Student: The target is an Hpt domain-containing protein from Bradyrhizobium, possibly just one domain of it. Its mostly helical site mixes greasy side chains with acidic, basic and hydroxyl groups. How does a binder cover the greasy ones without stranding the polar ones away from water?

The target sequence is: MNGNFSFDQAVYDELGAELGSADMAEVLNVFLADTADRVARLEAGHLTRSASKREVHSIKSSAATFGFMDLSRLAIEIEAAVETMAPATLEDRICSLRRAFDSTRQFALDNLMNPDRGATT

The starting binder, a 92-residue minibinder, is: SIVEEVEEKIRRLASFLQRILEILLKASDDGKLDEDDFEFAFKLLSALMKRFLRRVSPKVSDEDAEIIEKKLEQFSREQAERFYREFRRRRQ

The two are predicted to dock like this:
């Protein structure tokens, strides 16, 4: 099941035009690991609003690089309001960000990294 | 040859960096790249270069090592100069 229909295939293909599939998988793994760490820091609840703004700003840009437009758009929405949101609203938006990231990660595993899915590791 | 493989990889990584920066620019709110954009692009570039060098380093003679180090230094300078030109131009 493709859970993220806002994936921009043209952006993704253009990014990978100079890379082989193994290199493309490597950069995608770097993105997924980096973004997982950022979401985890947001979820931990110890960031200032300014630090939270920086985290979602980074997710906005990096997700757009790979054509993950739903994740990027959600990060844009959070960035715009993070300094003025009520705490409960921010917590809810971070939960939504986690879900969007998990969907993005699953889409990437199912559709973008298929040749290396676990047979020989 | 290994030196030729390194030269080809450098060329492909330079093209890849350009494509990342173009995509980040299109996605930016104000039509400008910021330091986080460059940091992310160089993080990806670094990961690819490290992966490549781990693969080829066992095959590199002492003589070729010096040549390759110079090519990697030149590549790094060229990308840093490109970064400064793009950053300065956009600040005007």
């Amino acid at each position: 099941m493709n859970g993220n229909f806002s994936f921009d295939q043209a952006v993704y293909d253009e990014l990978g035009a100079e890379l082989g599939s193994a290199d493309m998988a490597e950069v995608l793994n770097v993105f997924l690991a980096d973004t997982a760490d950022r979401v985890a820091r947001l979820e931990a609840g110890h960031l200032t609003r300014s630090a939270s703004k920086r985290e979602v700003h980074s997710i906005k840009s990096s997700a757009a690089t790979f054509g993950f437009m739903d994740l990027s758009r959600l990060a844009i929405e959070i960035e715009a309001a993070v300094e003025t949101m009520a705490p409960a609203t921010l917590e809810d938006r971070i939960c939504s960000l986690r879900r969007a990231f998990d969907s993005t990660r699953q889409f990437a595993l199912d559709n973008l990294m298929n040749p290396d899915r676990g047979a020989t590791t | 040859s290994i030196v030729e493989e390194v030269e080809e990889k450098i060329r492909r990584l330079a093209s890849f960096l350009q494509r990342i920066l173009e995509i980040l620019l299109k996605a930016s709110d104000d039509g400008k790249l910021d330091e986080d954009d460059f940091e992310f692009a160089f993080k990806l570039l670094s990961a690819l270069m490290k992966r490549f060098l781990r693969r080829v380093s066992p095959k590199v003679s002492d003589e070729d090592a010096e040549i390759i180090e110079k090519k990697l230094e030149q590549f790094s300078r060229e990308q840093a100069e490109r970064f400064y030109r793009e950053f300065r131009r956009r600040r005007q």

Tutor: Each trial explores that by mutating the binder and comparing it with the current lead, initially the starting design. All structures and binding effects here come from computation, with nothing measured.

Student: The first trial changes L to Y at position 48 and R to W at position 51, in the binder's second helix. L48 lies against target L19, D23, E26 and V27, and R51 against E26. Is this predicted to improve on the current lead?

Tutor: No, it is a large predicted step backward. Y48 hydrogen-bonds to target D23 and W51 to E26, but position 48 loses target L19. The rings may fit poorly, and removing a positive charge beside acids may add to the cost.

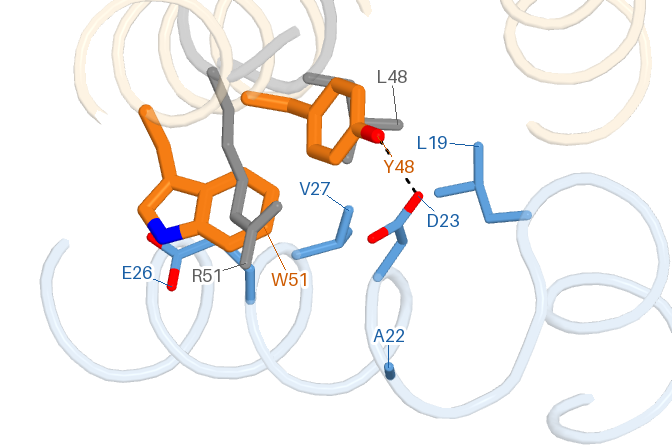
L to Y at position 48 and R to W at position 51 near target L19, D23, E26 and V27, with old side chains gray, new ones orange and target residues blue. Only one of the repeated predictions is pictured each time, with dashes for its possible hydrogen bonds; a bond that most other predictions lack is treated as absent in the text.

Student: Next come S to H at position 15, in the first helix, and D to S at position 34, in the following loop. S15 touches target E18, and D34 hydrogen-bonds to target H57. Is the predicted effect on affinity positive, negative or null?

Tutor: Essentially null. Both new residues only graze those partners, suggesting that neither original contact contributes much.

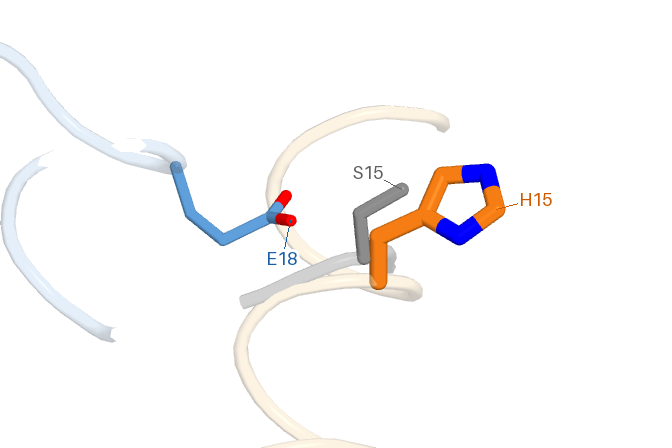
S to H at position 15, beside target E18.

Student: Take D to Q at position 29, in the loop, and D to P at position 37, in the second helix. D29 forms a salt bridge with target K60, and D37 a hydrogen bond with target S61. How does the variant rank in predicted binding?

Tutor: Far below the current lead, with no reliable bound arrangement. Proline lacks the backbone hydrogen that helices use for bonding, making it a plausible culprit, though the mutations are not separated.

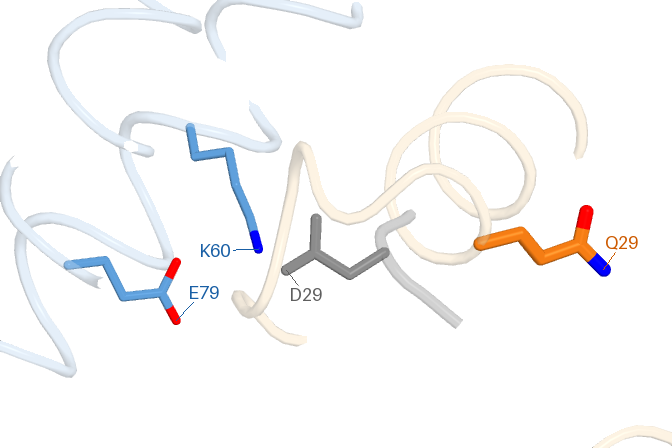
D to Q at position 29, overlaid on the earlier design's pose near target K60 and E79.

Student: Now D to E at position 36 and L to F at position 48, both in the second helix. D36 pairs with target R54, and L48 contacts the patch around target L19 and V27. Is binding predicted to be more or less avid?

Tutor: Much less avid, it seems. E36 keeps the salt bridge and reaches target H57, but F48 retains only D23. A flat ring probably cannot settle where the branched leucine does.

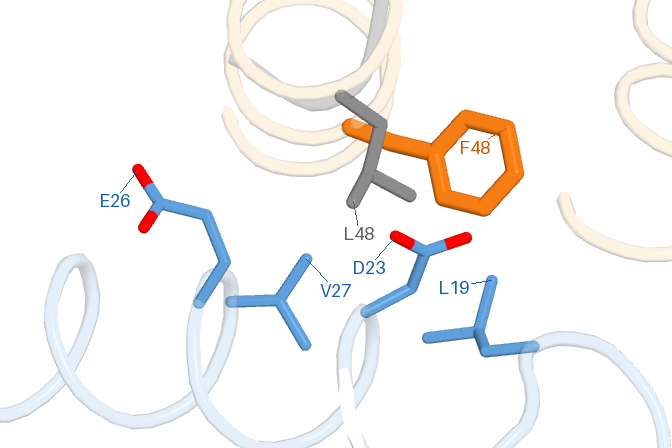
L to F at position 48, with target L19, D23, E26 and V27.

Student: Consider K to G at position 9, in the first helix, and D to S at position 29. These remove salt bridges to target D23 and K60, respectively. Is the modelled binder improved?

Tutor: It appears not; predicted binding hardly changes. Neither new residue holds a steady contact. Those bridges seem dispensable, perhaps because water competes well for such charges.

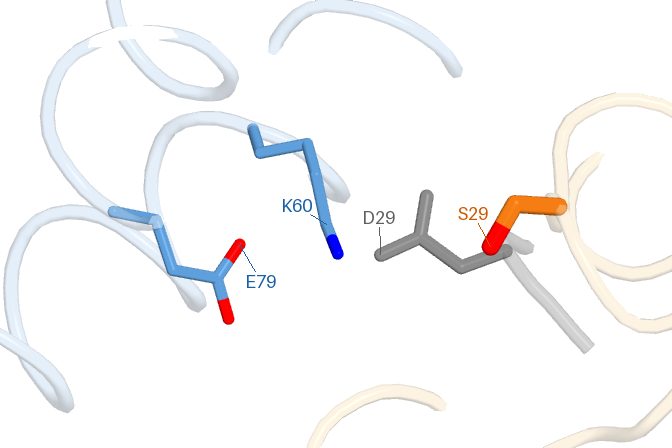
D to S at position 29, near target K60 and E79.

Student: What about F to T at position 16, in the first helix, with L to D at position 48? F16 covers target L15, L19 and V27, sharing the last two with L48. What happens to predicted binding?

Tutor: It likely falls sharply. T16 touches only target E18, while D48 keeps L19 but puts a negative charge near target D23. Lost hydrophobic cover and charge repulsion could both contribute.

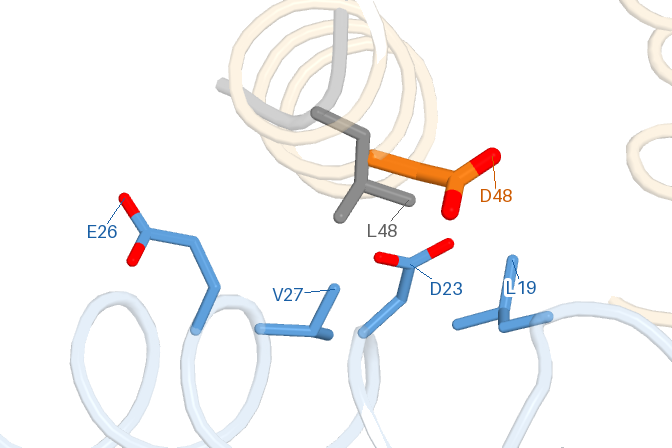
L to D at position 48, among target L19, D23, E26 and V27.

Student: The next trial has I to Y at position 23, in the first helix, and D to S at position 29. I23 rests on target L15 and T65, and D29 pairs with K60. Do the predictions show an improvement?

Tutor: No, they are roughly equal. Y23 keeps isoleucine's partners, adds target V11 and hydrogen-bonds to E14, while S29 hydrogen-bonds to K60. Losses elsewhere, including the bond from binder D37 to target S61, may cancel the gains.

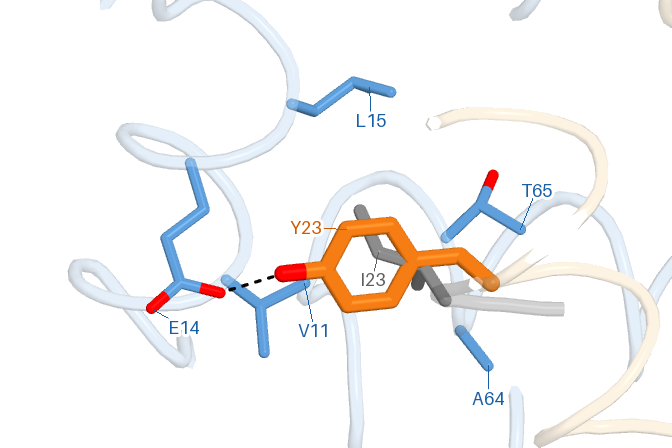
I to Y at position 23, with target V11, E14, L15 and T65.

Student: Then I to E at position 23 and D to E at position 37. The old residues meet target L15 and T65, and target S61, respectively. Which way does predicted affinity move?

Tutor: The predicted effect is positive, and this becomes the current lead. E37 hydrogen-bonds to both target H57 and S61, plausibly thanks to its longer reach. E23 keeps T65, while binder I20 picks up L15. Neither mutation can take sole credit.

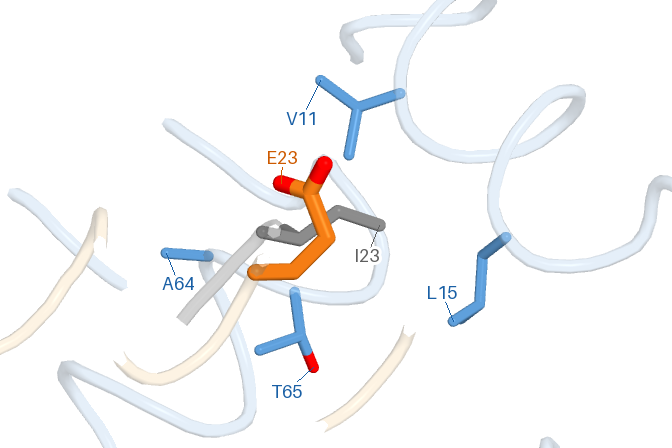
I to E at position 23, near target L15, A64 and T65.

Student: Now R to Q at position 19, in the first helix, and K to W at position 43, in the second. In this lead, R19 touches target L15 and forms a salt bridge with E14. K43 lies on target V30 and pairs with target D34. Where does the prediction rank the variant?

Tutor: Far below the current lead. Q19 and W43 keep the same neighbours but lose both salt bridges. At least one of these positive charges probably matters.

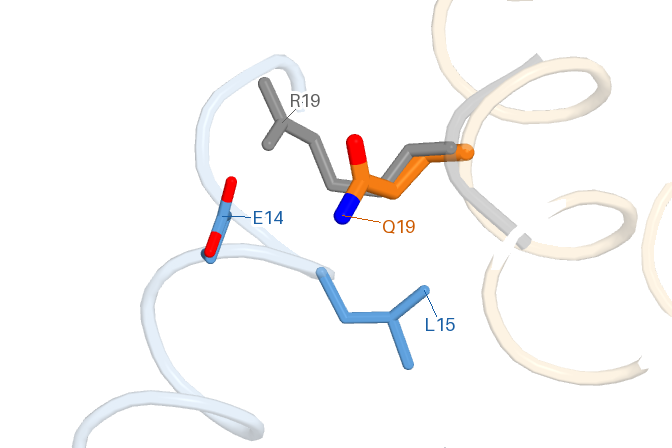
R to Q at position 19, beside target E14 and L15.

Student: Take F to K at position 16 and L to P at position 44, in the second helix. F16 covers target L15, L19 and V27, and L44 covers V27, V30 and F66. Is the modelled binding more or less avid?

Tutor: Far less avid, it seems, and no dependable complex emerges. Lysine brings charge to a greasy patch and proline may distort the helix; either could explain it.

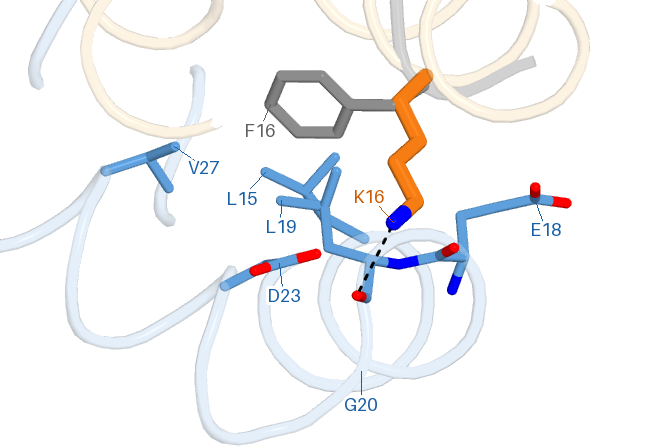
F to K at position 16, with target L15, L19, D23 and V27.

Student: Next are R to Y at position 12 and E to Y at position 23, both in the first helix. R12 just brushes target E18, and E23 rests on target T65. Does this improve the binder in the model?

Tutor: It appears not; predicted binding worsens greatly. Y12 hydrogen-bonds to the backbone of target E18, and Y23 leaves T65 for E14 and L15. Tyrosine at 23 is tolerated in the earlier background, so the cost may lie in losing E23, in Y12, or in the combination.

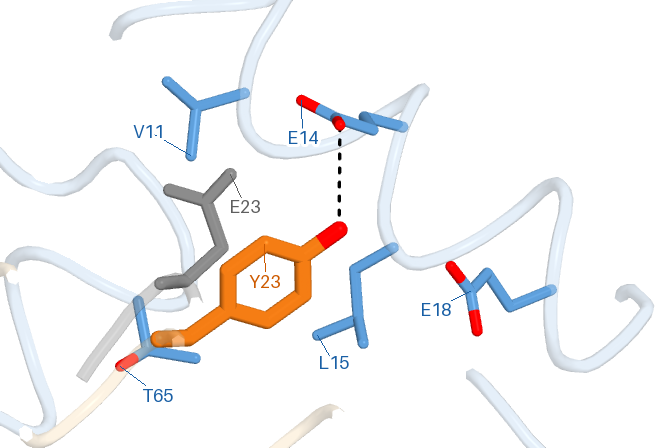
E to Y at position 23, near target E14, L15 and T65.

Student: Consider D to E at position 29 and D to F at position 36. In this lead, D29 only skims target K60, and D36 skims target R54 and S58. What is expected to happen to binding?

Tutor: It likely goes down. E29 finds no steady partner and F36 leans on target S58, while binder L24 and A27 lose target T65 and S61, respectively. A greasy ring may suit this polar, basic edge poorly.

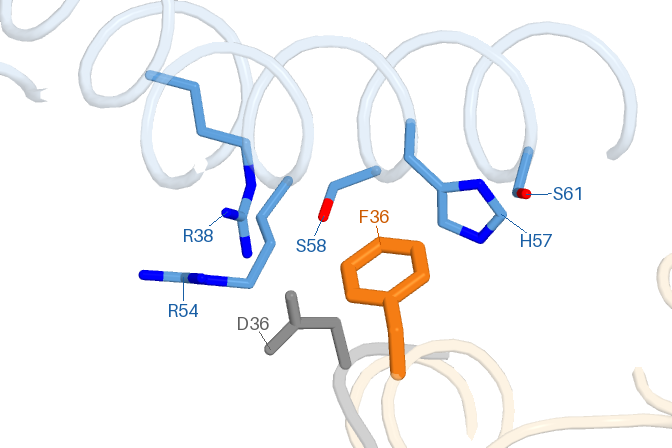
D to F at position 36, with target R38, R54, H57 and S58.

Student: Now F to L at position 16 and E to M at position 37. F16 spans target L15, L19 and V27, and E37 hydrogen-bonds to target H57 and S61. Is the variant predicted to beat the current lead?

Tutor: No, it is a large predicted step backward. L16 reaches only target L19, and M37 loses both hydrogen bonds. Leucine may be too small for that patch, and methionine is a poor substitute for a carboxylate.

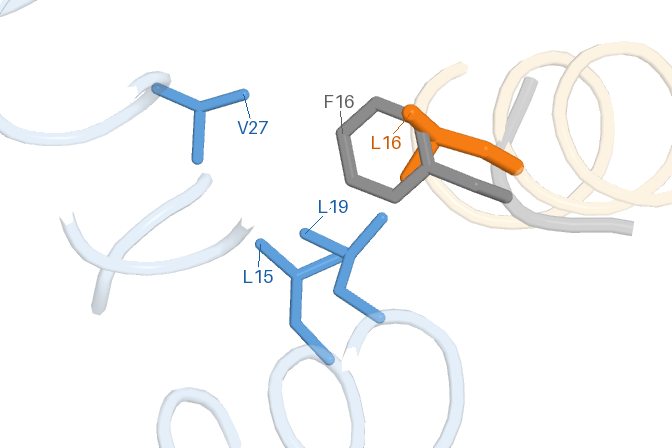
F to L at position 16, with target L15, L19 and V27.

Student: The next trial changes E to A at position 23 and A to K at position 47, in the second helix. E23 touches target T65, while A47 hardly reaches target E26 and V30. Is the computed effect on affinity positive, negative or null?

Tutor: Negative, by prediction. A23 keeps T65, and K47 contacts V30 and forms a salt bridge with E26. Yet binder L44 loses target F66 and binder L24 loses T65, so the new bridge may not repay poorer packing.

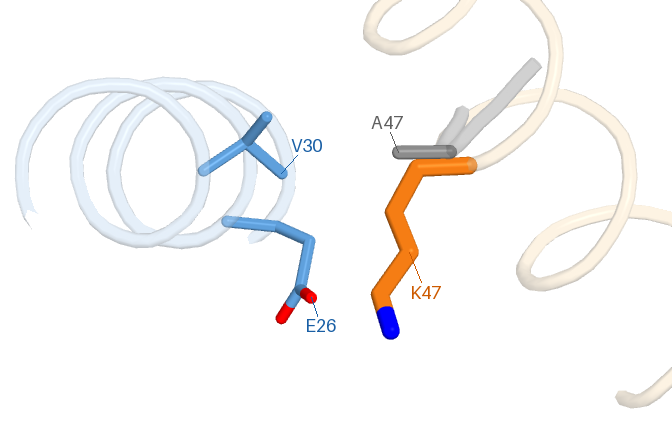
A to K at position 47, beside target E26 and V30.

Student: Then A to M at position 27, late in the first helix, and D to T at position 34. A27 touches target S61, and binder D34 now only grazes target H57. How does this rank in predicted binding?

Tutor: Above the current lead, which it replaces. M27 lies across target K60, S61, A64 and I76, with a backbone hydrogen bond to K60, while T34 still only grazes H57. The flexible methionine probably covers surface that alanine cannot reach, though its effect is not isolated.

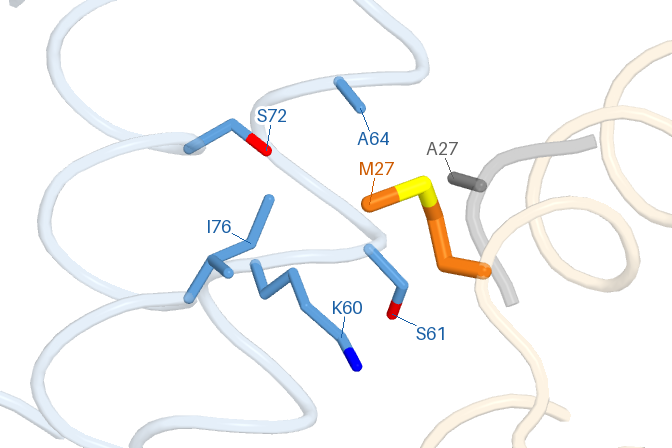
A to M at position 27, with target K60, S61, A64 and I76.

Student: Take I to Q at position 20, in the first helix, and K to Y at position 43. I20 sits on target L15 and T65, and K43 lies on target V30 and pairs with target D34. Does the prediction show more or less avid binding?

Tutor: Much less avid, it seems, with no trustworthy docking. Glutamine makes a greasy contact polar, and tyrosine cannot form lysine's salt bridge. Either could be responsible.

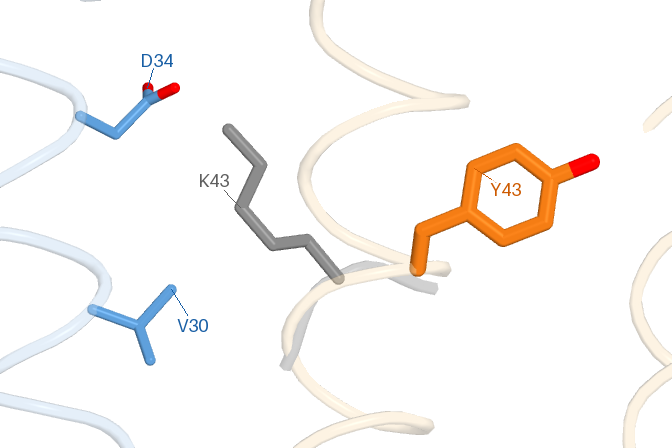
K to Y at position 43, overlaid on the earlier design's pose near target V30 and D34.

Student: Now R to K at position 19 and E to R at position 81, in the third helix. R19 touches target L15 and pairs with E14; E81 has no lasting target contact. Is the binder expected to improve?

Tutor: It appears not; predicted binding stays about the same. K19 keeps the salt bridge with E14, and R81 finds no partner. Either positive side chain seems to serve at 19.

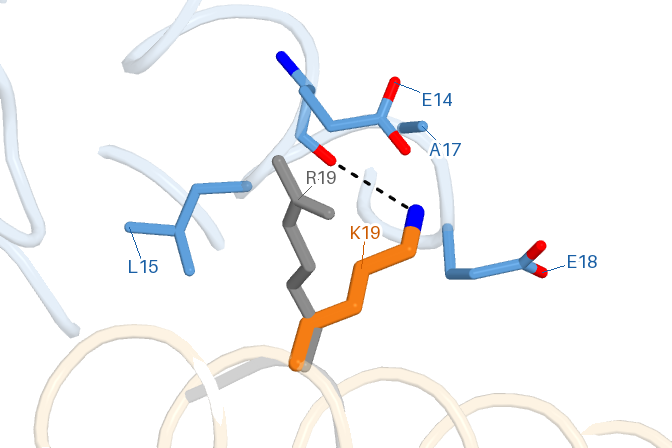
R to K at position 19, near target E14, L15 and E18.

Student: And R to K at position 19 with E to R at position 69? R19 has the same partners, and E69, in the third helix, has no steady one. What happens to computed binding?

Tutor: It likely stays put. K19 pairs with target E14 and touches L15, while R69 makes no lasting contact. Preserving the charge at 19 again seems sufficient.

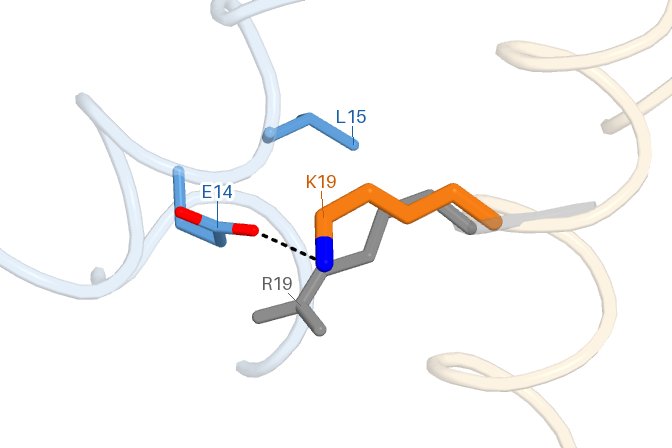
R to K at position 19, beside target E14 and L15.

Student: Consider E to S at position 23 and R to L at position 90, in the binder's tail. E23 rests on target T65, and R90 has no steady target contact. Is an improvement predicted?

Tutor: No, a step backward is predicted. S23 hydrogen-bonds to T65, but binder I20 loses its contact there. Shortening position 23 may loosen nearby packing, although the contacts do not clearly explain the advantage of glutamate, and L90 could act indirectly.

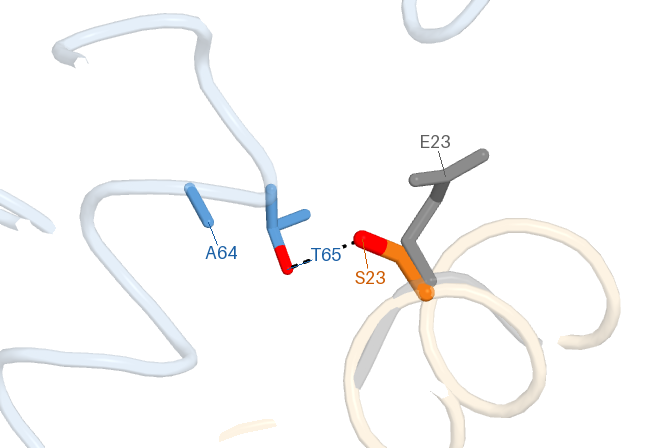
E to S at position 23, with target A64 and T65.

Student: Which design is best overall?

Tutor: The one carrying I to E at position 23, A to M at position 27, D to T at position 34 and D to E at position 37. It is predicted to bind far better than the start, with a confidently modelled interface.

Its sequence is: SIVEEVEEKIRRLASFLQRILEELLKMSDDGKLTEDEFEFAFKLLSALMKRFLRRVSPKVSDEDAEIIEKKLEQFSREQAERFYREFRRRRQ

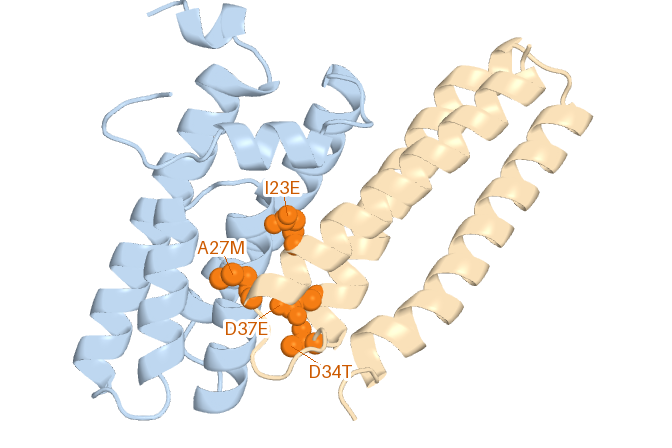
The final complex, with the target pale blue, the binder pale orange and side chains that differ from the start as orange spheres.

Student: So what does this target want from a binder?

Tutor: The predictions favor hydrophobic cover from binder F16, I20, F40, L44 and L48 over target L15, L19, V27, V30, F31 and F66, although F40 is never varied. They favor keeping the large ring at 16 and leucine at 48, with methionine at 27 reaching toward target A64 and I76.

Around that core, they favor glutamate at 37 for target H57 and S61, glutamate at 23 beside target T65, arginine or lysine at 19 for target E14, and lysine at 43 for target D34. Binder positions 9, 15, 29 and 34 look more forgiving.

Because the mutations come in pairs, individual blame remains an inference. Still, the predictions disfavor proline in the second helix, aromatics at 43 or 48, polar replacements in the hydrophobic patch, and new hydrogen bonds or salt bridges that come at the expense of packing.